The target was a DUF4412 domain-containing protein from Pseudomonadota.

Target sequence: MFKQLATMAILFFAQAAYAEWIFVNKVDEFTDKQVRYAAYSDAEHRVQLSYEGKAVWVFISRKKIGTIEPNGLIEIRVDKNKPRVIDPVKSKQLEKLLGQSTFQWEPATVGFLLWHGAEEEGCGYIGELLQGQELKVRYQISSLERDTFSASLVGAKQIIVNGLGLTKCGQ

Starting binder sequence: DEAKPRRVFERLKKEFAEEPTRKAKRRWLAEVADLVESVDSVSSFAEALKDFILRAVVNLRFDDVLD

Backbone model:
């Protein structure tokens, strides 16, 4: 009895402590549309990547108490490479120019375009994700306060290839 | 008639080859905005233009001069 309970408790704690990448490729039962993405999740954050219409979308979700600042800068970086800064105000200006969405905000989730292009034209930031070891993200929770987290890319290559439906990059 | 907008687009693609100054990026974005307004929004040319703008802004950070 006690050893079985201790074993289940250890497995439960180990499972709850794990951060992992998964991919999803399914048909939505209500819309009949393909749903495909790769996602990292840990106890505090989620990062979702998708690739559709030549666009790589990133969604960052905060599981912690508090909301994501709507106009706060978002910073994303692979290893020691040049960081990318996403400014929601400038993203809204781009939306006006193009007549299409480039940024989304909800209290616990922000979404933005990370990269745009066909794989045949080069892998760009997709290549950085596939070859990298660590994805760092920093975002604001108020005008004066930021939160930072890391998502390990170790062992994530094939999951990202599958979740983004890549046919050239990472092959 | 899309002949003139296409010539402007080809020129902008040629000018878009290196790391330009902030002033050059600002001018380029203004010219691109004018070009978008002059083109029929439902055409293959308009889609090619939007694709080019997205690559410039999203991939190469040309929007860093909008302030």
């Amino acid at each position: 009895m006690f050893k079985q309970l201790a074993t289940m408790a250890i497995l439960f704690f180990a499972q709850a402590a794990y951060a992992e990448w998964i991919f999803v490729n399914k048909v939505d039962e209500f819309t009949d549309k393909q749903v495909r993405y790769a996602a990292y999740s840990d106890a505090e954050h989620r990062v979702q990547l998708s690739y559709e219409g030549k666009a790589v979308w990133v969604f960052i979700s905060r599981k912690k108490i508090g909301t994501i600042e709507p106009n706060g800068l978002i910073e994303i970086r692979v290893d020691k490479n040049k960081p990318r800064v996403i400014d929601p105000v400038k993203s809204k200006q781009l939306e006006k120019l193009l007549g299409q969405s480039t940024f989304q905000w909800e209290p616990a989730t922000v979404g933005f375009l990370l990269w745009h292009g066909a794989e045949e034209e080069g892998c760009g930031y997709i290549g950085e994700l596939l070859q990298g070891q660590e994805l760092k993200v920093r975002y604001q929770i108020s005008s004066l306060e930021r939160d930072t987290f890391s998502a390990s890319l170790v062992g994530a290559k094939q999951i990202i290839v599958n979740g983004l439906g890549l046919t050239k990059c990472g092959q | 008639d899309e002949a003139k907008p296409r010539r402007v687009f080809e020129r902008l693609k040629k000018e878009f080859a290196e790391e330009p100054t902030r002033k050059a990026k600002r001018r380029w974005l203004a010219e691109v905005a004018d070009l978008v307004e002059s083109v029929d929004s439902v055409s293959s040319f308009a889609e090619a233009l939007k694709d080019f703008i997205l690559r410039a802004v999203v991939n190469l950070r040309f929007d860093d001069v909008l302030d």

All the structures and binding outcomes here were computed, and none was measured.

In the first round, D51→Q + V58→R + D64→W made predicted binding far weaker. In the starting binder, V58 on the third helix had rested on the target's strand residues L113, L114 and W115. Binder D51 had formed a salt bridge with target K54 and a hydrogen bond to H116, while D64 only grazed K90. The variant could not be placed reliably. A long, charged arginine in a small hydrophobic contact was a plausible culprit, though the other substitutions could have contributed.

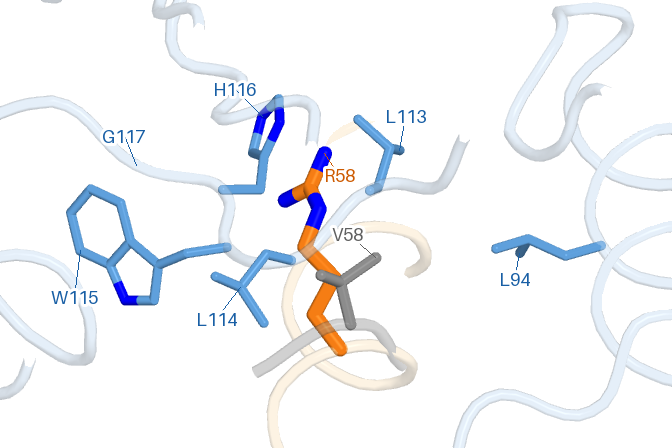
Binder V58→R laid onto the earlier pose near target L113, L114 and W115, with the old side chain gray, the new one orange and target residues blue. The close-ups each come from a single predicted structure, whose polar contacts are dashed; the description keeps to bonds found in a majority of the models.

Adding D51→E + I53→L + N59→Q to the starting binder was expected to weaken binding. These looked conservative, yet no dependable pose emerged. Binder I53 had leaned on target L98, and N59 had lain against W115 and H116, hydrogen bonding to the H116 backbone and, through its own backbone, to R84. Hydrogen bonds are sensitive to geometry, so glutamine's extra carbon may have been enough to upset that arrangement.

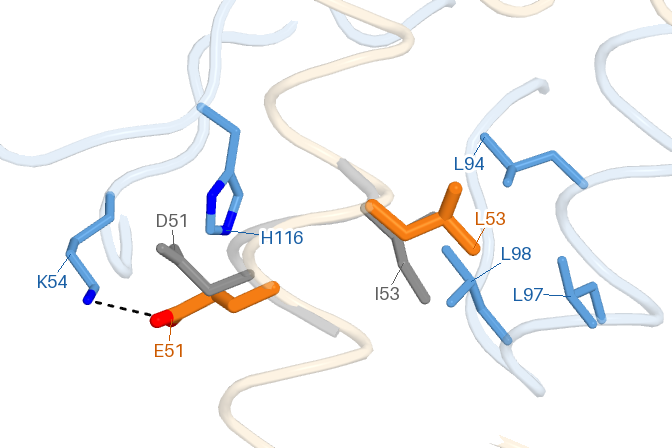
Binder I53→L and D51→E with target K54, L94, L97, L98 and H116.

In terms of predicted binding, D51→Q + R61→Y made the binder far inferior to the current lead, still the starting design. Binder R61, in the loop after the third helix, had lain along target R84 despite their like charges and hydrogen bonded to the backbone of P83. The variant's placement was uncertain. Glutamine could not have kept the salt bridge to target K54, and tyrosine may have been too rigid for the loop site, but the two effects could not be separated.

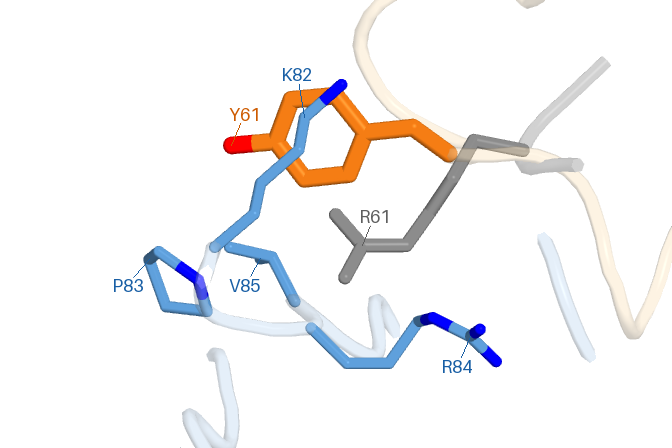
Binder R61→Y with target K82, P83, R84 and V85.

It seemed that I53→T + R55→H left computed affinity lower. Threonine still reached target L98, though with less hydrophobic surface to offer than isoleucine. Binder R55 had paired with target E121, whereas the shorter, mostly neutral histidine only brushed H116. Relief from the nearby positive charge of target K54 and a new backbone hydrogen bond from binder V58 to R84 apparently did not make up the difference.

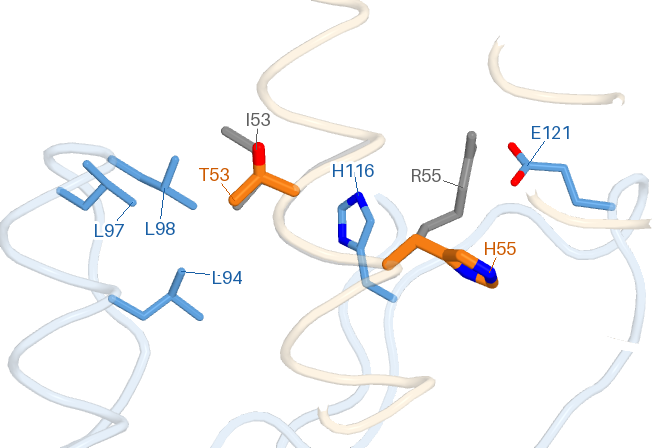
Binder I53→T and R55→H with target L94, L97, L98, H116 and E121.

For the R55→M + N59→D + D63→I variant, the modelled interface bound worse. Methionine gave up the salt bridge to target E121, and aspartate kept none of N59's contacts, perhaps because it lacks the amide NH2 that can donate to a backbone carbonyl. Isoleucine lost D63's faint touch on target K90. The binder shifted, pulling its K50 off target L98 while picking up contacts with Q100, L113 and R84.

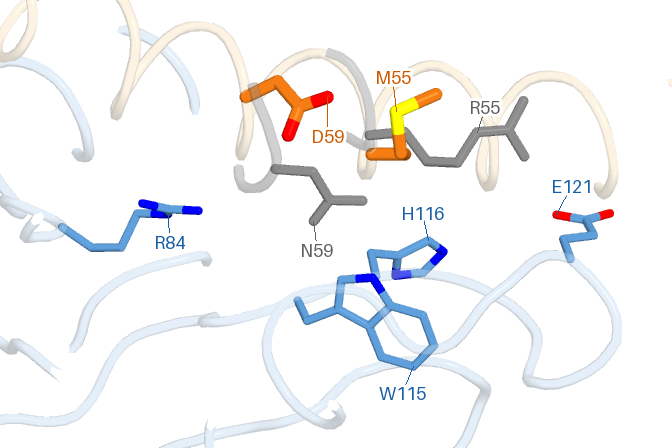
Binder N59→D and R55→M with target R84, W115, H116 and E121.

A33→R + R61→L weakened predicted binding. On the binder's second helix, arginine settled against target L97, which alanine had hardly reached, and binder F62 gained a contact with K90. Leucine at 61, however, made no lasting contact, giving up both the hydrogen bond to target P83 and the packing on R84. The loss in the loop probably outweighed the gains.

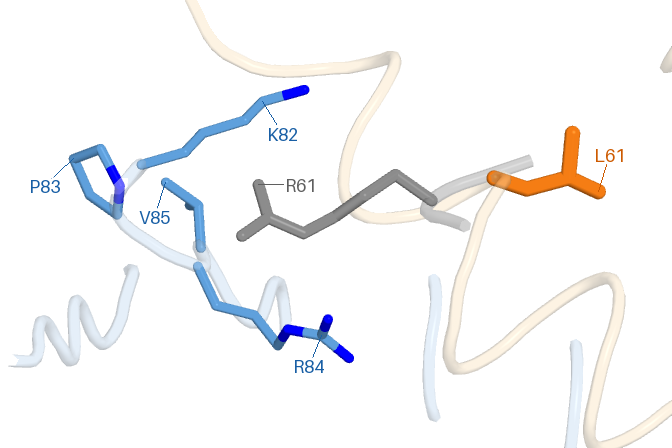
Binder R61→L with target K82, P83, R84 and V85.

Adding V57→L + V58→M was expected to make binding much weaker. Binder V57 had sat on target L94, with its neighbour V58 on L113, L114 and W115. Both replacements were hydrophobic, yet the variant found no convincing pose. I took this to suggest that size mattered here, since longer side chains at a snug contact can hold the whole helix off the target.

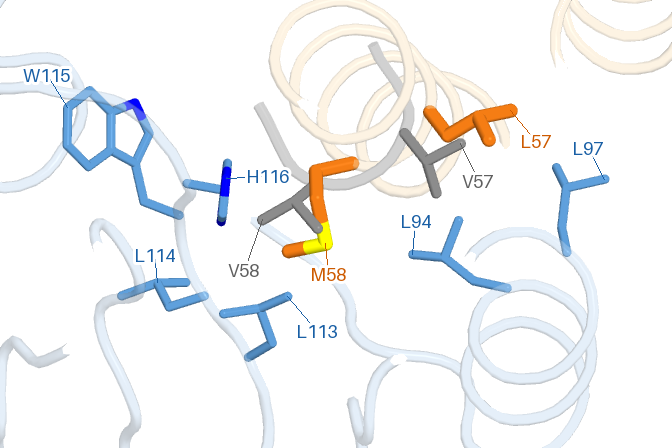
Binder V58→M and V57→L with target L94, L97 and L113 to H116.

In predicted binding, D51→E + D63→L left the binder inferior to the current lead. Glutamate preserved the salt bridge with target K54 but lost aspartate's hydrogen bond to H116. Leucine, on the binder's fourth helix, made a backbone hydrogen bond to target K90, which D63 had only skimmed. The missing H116 bond offered a possible explanation, though neither substitution was tested alone.

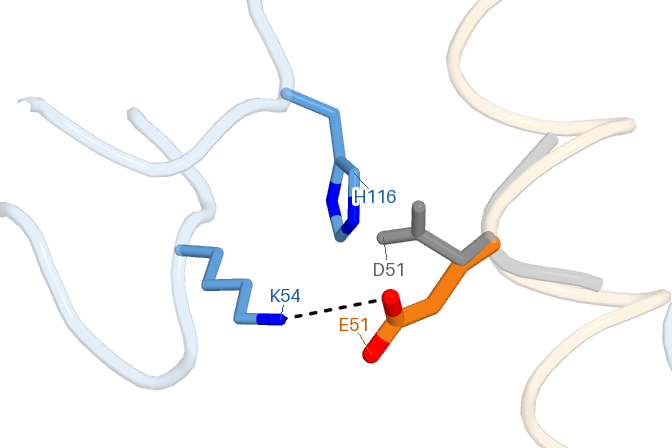
Binder D51→E with target K54 and H116.

It appeared that V36→I + L54→Y + D67→E lowered modelled affinity. Isoleucine stayed on target L97, as valine had. Tyrosine kept L54's contacts with target L98 and H116, reached L113 and Q100 as well, and hydrogen bonded to Q100. At the binder's tail, glutamate traded packing on target K90 for a backbone hydrogen bond to Q93. These contacts did not explain the decline, a reminder that touching more of a target need not mean fitting it better.

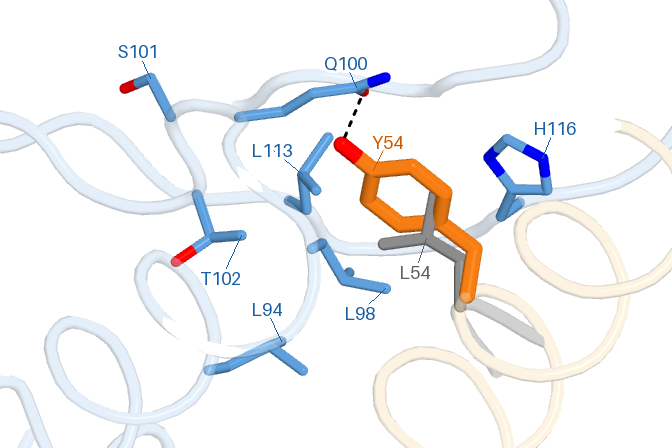
Binder L54→Y with target L94, L98, Q100, L113 and H116.

The N59→D + L66→Y variant was predicted to bind far worse. Binder L66 had rested against target K90 and Q93, but the variant had no trustworthy pose from which to judge the tyrosine. Aspartate at 59 had already come away from the target in the fifth round, so losing the asparagine was a reasonable suspect. Tyrosine's polar hydroxyl might also have been awkward to accommodate.

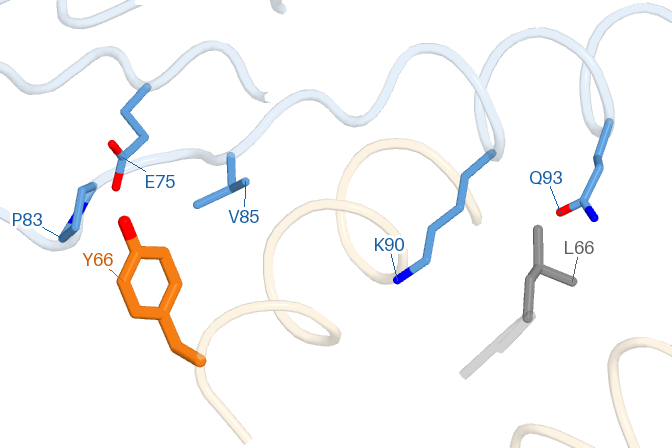
Binder L66→Y laid onto the earlier pose near target P83, V85, K90 and Q93.

V58→R + N59→E + D67→N made computed binding much weaker, and the binder's position was again unresolved. This put charges at both neighbouring positions that had gripped the target's strand around W115, while also altering the tail residue that had touched K90. The result echoed the first round and fitted the idea that this patch needed compact, uncharged partners.

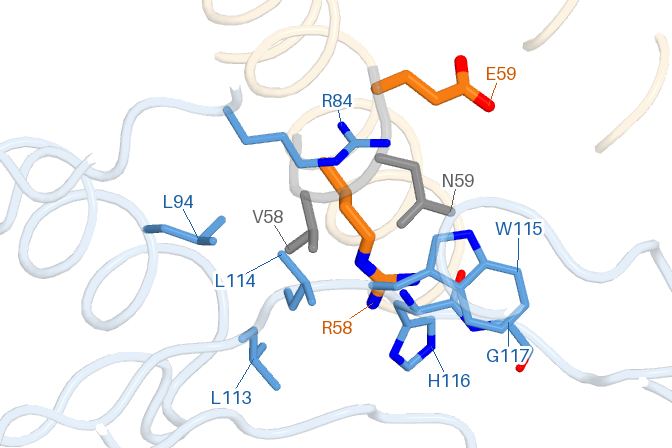
Binder V58→R and N59→E laid onto the earlier pose near target R84 and L113 to G117.

Adding N59→S + R61→L was expected to weaken binding greatly. No reliable pose remained. R61→L had done less predicted harm when paired with A33→R, which cast some suspicion on the serine. Although polar, it may have been too short to cover target W115 and reach the H116 backbone as asparagine had.

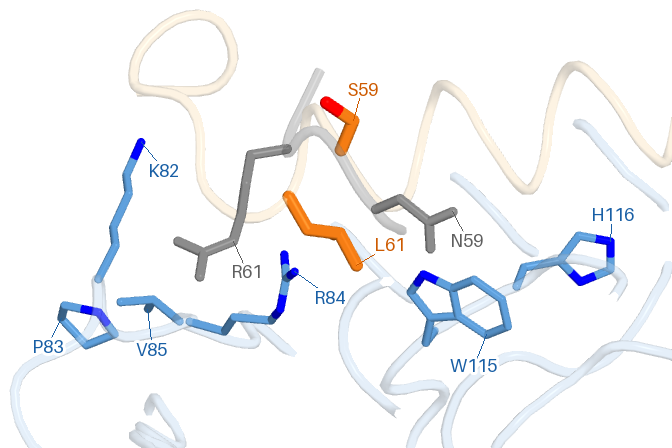
Binder R61→L and N59→S laid onto the earlier pose near target P83, R84, W115 and H116.

As far as predicted binding went, D64→Y + L66→F made the binder superior to the current lead, and both were carried forward. Where leucine had touched target K90 and Q93, phenylalanine lay on Q93 and the hydrophobic L94. Tyrosine made no consistent contact, so the phenylalanine looked the likelier contributor. Binder E37 also gained packing on target L97, and V58 a backbone hydrogen bond to R84. The salt bridge from binder D51 to target K54 and the hydrogen bond from binder K50 to L98 both disappeared, suggesting that neither was essential.

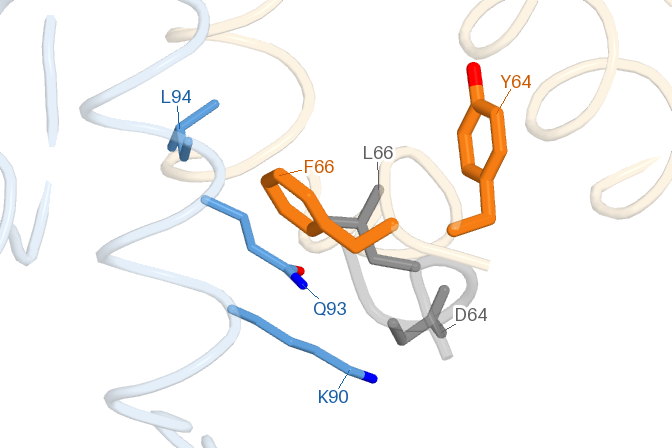
Binder L66→F and D64→Y with target K90, Q93 and L94.

It seemed that R55→G + R61→W left predicted affinity below that of the new lead. Glycine, which also tends to destabilize helices, surrendered the salt bridge to target E121 and most of the contact with H116. Binder R61 had by then been packing on target R84 and hydrogen bonding to the V85 backbone, and tryptophan did neither. The pose moved, restoring the polar contacts of binder K50 and D51 but taking E37 and I53 off target L97.

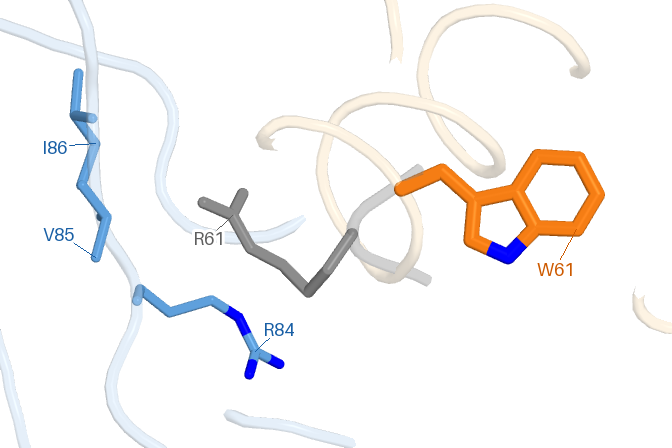
Binder R61→W with target R84, V85 and I86.

For the E37→R + R61→N + D63→L variant, the interface was computed to bind worse. Arginine at 37 scarcely reached target L97, where glutamate had packed. Asparagine stayed against target R84 but dropped the hydrogen bond to V85, and leucine made firmer contact with K90 than aspartate had. Elsewhere, binder N59 gained a backbone hydrogen bond to R84, and A33 met L97 as I53 left it. Poorer coverage of L97 may have mattered, but the mixed changes gave no clear cause.

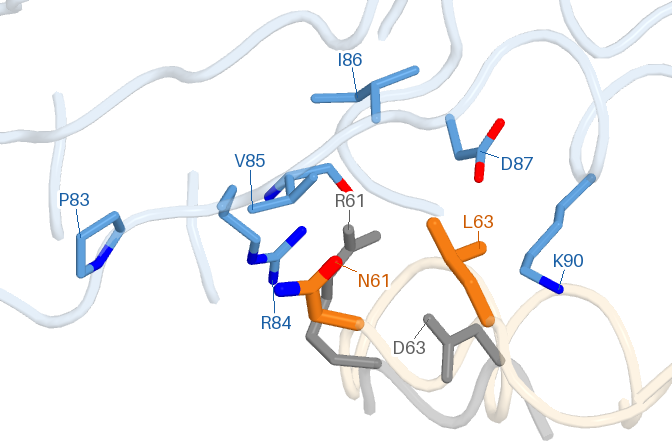
Binder R61→N and D63→L with target P83 to D87 and K90.

S43→P + Y64→D strengthened predicted binding, and this variant became the current lead. Position 43, at the start of the binder's third helix, did not engage the target before or after, although proline can suit a helix's first turn. The restored aspartate lightly touched target K90, a favorable neighbour for a negative charge, and binder D63 now packed on that lysine. Binder E37 lost target L97 and I53 lost L98, so the contacts did not fully explain the gain. Evidently the tyrosine had been dispensable.

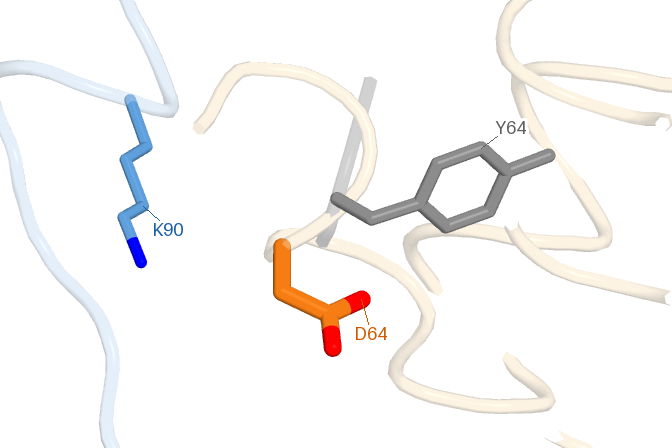
Binder Y64→D with target K90.

Adding V36→N + L54→Q + D67→F was expected to make binding far weaker. Binder V36 had covered target L97, and L54 had covered L98 and H116. Their polar replacements found hydrogen bonds, N36 to the L98 backbone and Q54 to H116, but gave up the packing on those leucines. Phenylalanine lost the salt bridge that D67 had by then formed with target K90. The binder shifted, and its K50 and I53 also left the leucines. New hydrogen bonds were apparently poor compensation for hydrophobic contact and a charge pair.

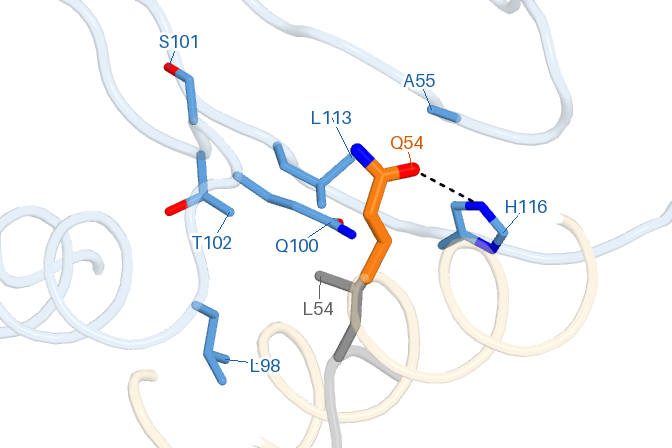
Binder L54→Q with target L98, Q100, L113 and H116.

In terms of modelled binding, A33→I + V36→L + E37→R made the binder superior to the current lead, and all three were kept. Previously, only V36 of these had properly engaged target L97. Now each packed on it, and binder I53 regained L98. Larger hydrophobic side chains, together with arginine's aliphatic stem, presumably enclosed the leucine more completely. E37→R had also appeared in a variant predicted to bind worse, so its usefulness may have depended on its neighbours.

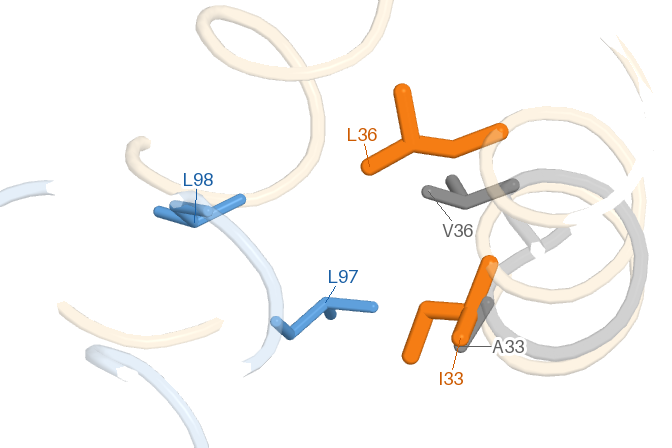
Binder V36→L and A33→I with target L97 and L98.

It appeared that V42→S + R61→N + D63→L raised predicted affinity, so these were kept too. Loop position 42 had no lasting target contact with either side chain. Asparagine only brushed target P83, R84 and V85, giving up arginine's packing and hydrogen bond but removing a positive charge beside R84. Leucine extended position 63's contact from target K90 to the hydrophobic I86. R61→N + D63→L had been part of a predicted decline in the fifteenth round, so the remodelled binder or the serine probably affected how they fared.

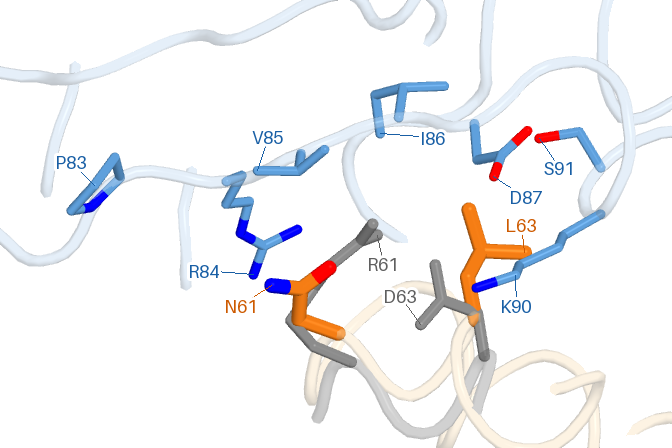
Binder D63→L and R61→N with target P83 to D87, K90 and S91.

That variant was the best overall, with a confidently modelled interface and far stronger predicted binding than the start. It carried A33→I + V36→L + E37→R + V42→S + S43→P + R61→N + D63→L + L66→F.

Final binder sequence: DEAKPRRVFERLKKEFAEEPTRKAKRRWLAEVIDLLRSVDSSPSFAEALKDFILRAVVNLNFLDVFD

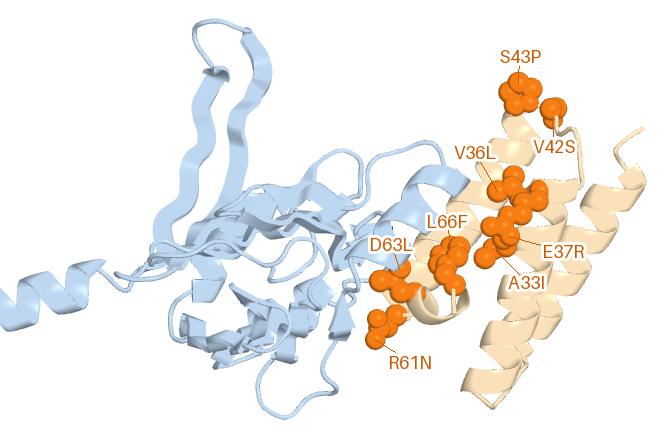
The whole final complex, with the target pale blue, the binder pale orange and the side chains that differ from the start as orange spheres.

Taken together, the predictions favored hydrophobic coverage of the target's helical leucines. Binder I33, L36 and the stem of R37 surrounded target L97, while K50, I53 and L54 covered L98 and V57 sat on L94. On the fourth helix, the favored design had phenylalanine at 66 against target K90, Q93, L94 and L97, and leucine at 63 against I86 and K90.

Against the target's strand from L113 to H116, the predictions favored a compact valine at binder 58 and asparagine at 59, with its hydrogen bond to the H116 backbone. They also favored keeping binder R55 opposite target E121 and D67 opposite K90. Position 61 depended on context, with arginine or asparagine appearing in the leads.

The changes to avoid, as far as these predictions went, were longer or charged residues at binder 57 and 58, replacement of N59, polar residues at 36, 53 and 54, tyrosine at 54, and large hydrophobic or aromatic residues at 61. Every substitution came in combination with others, so these preferences remained inferences rather than isolated effects.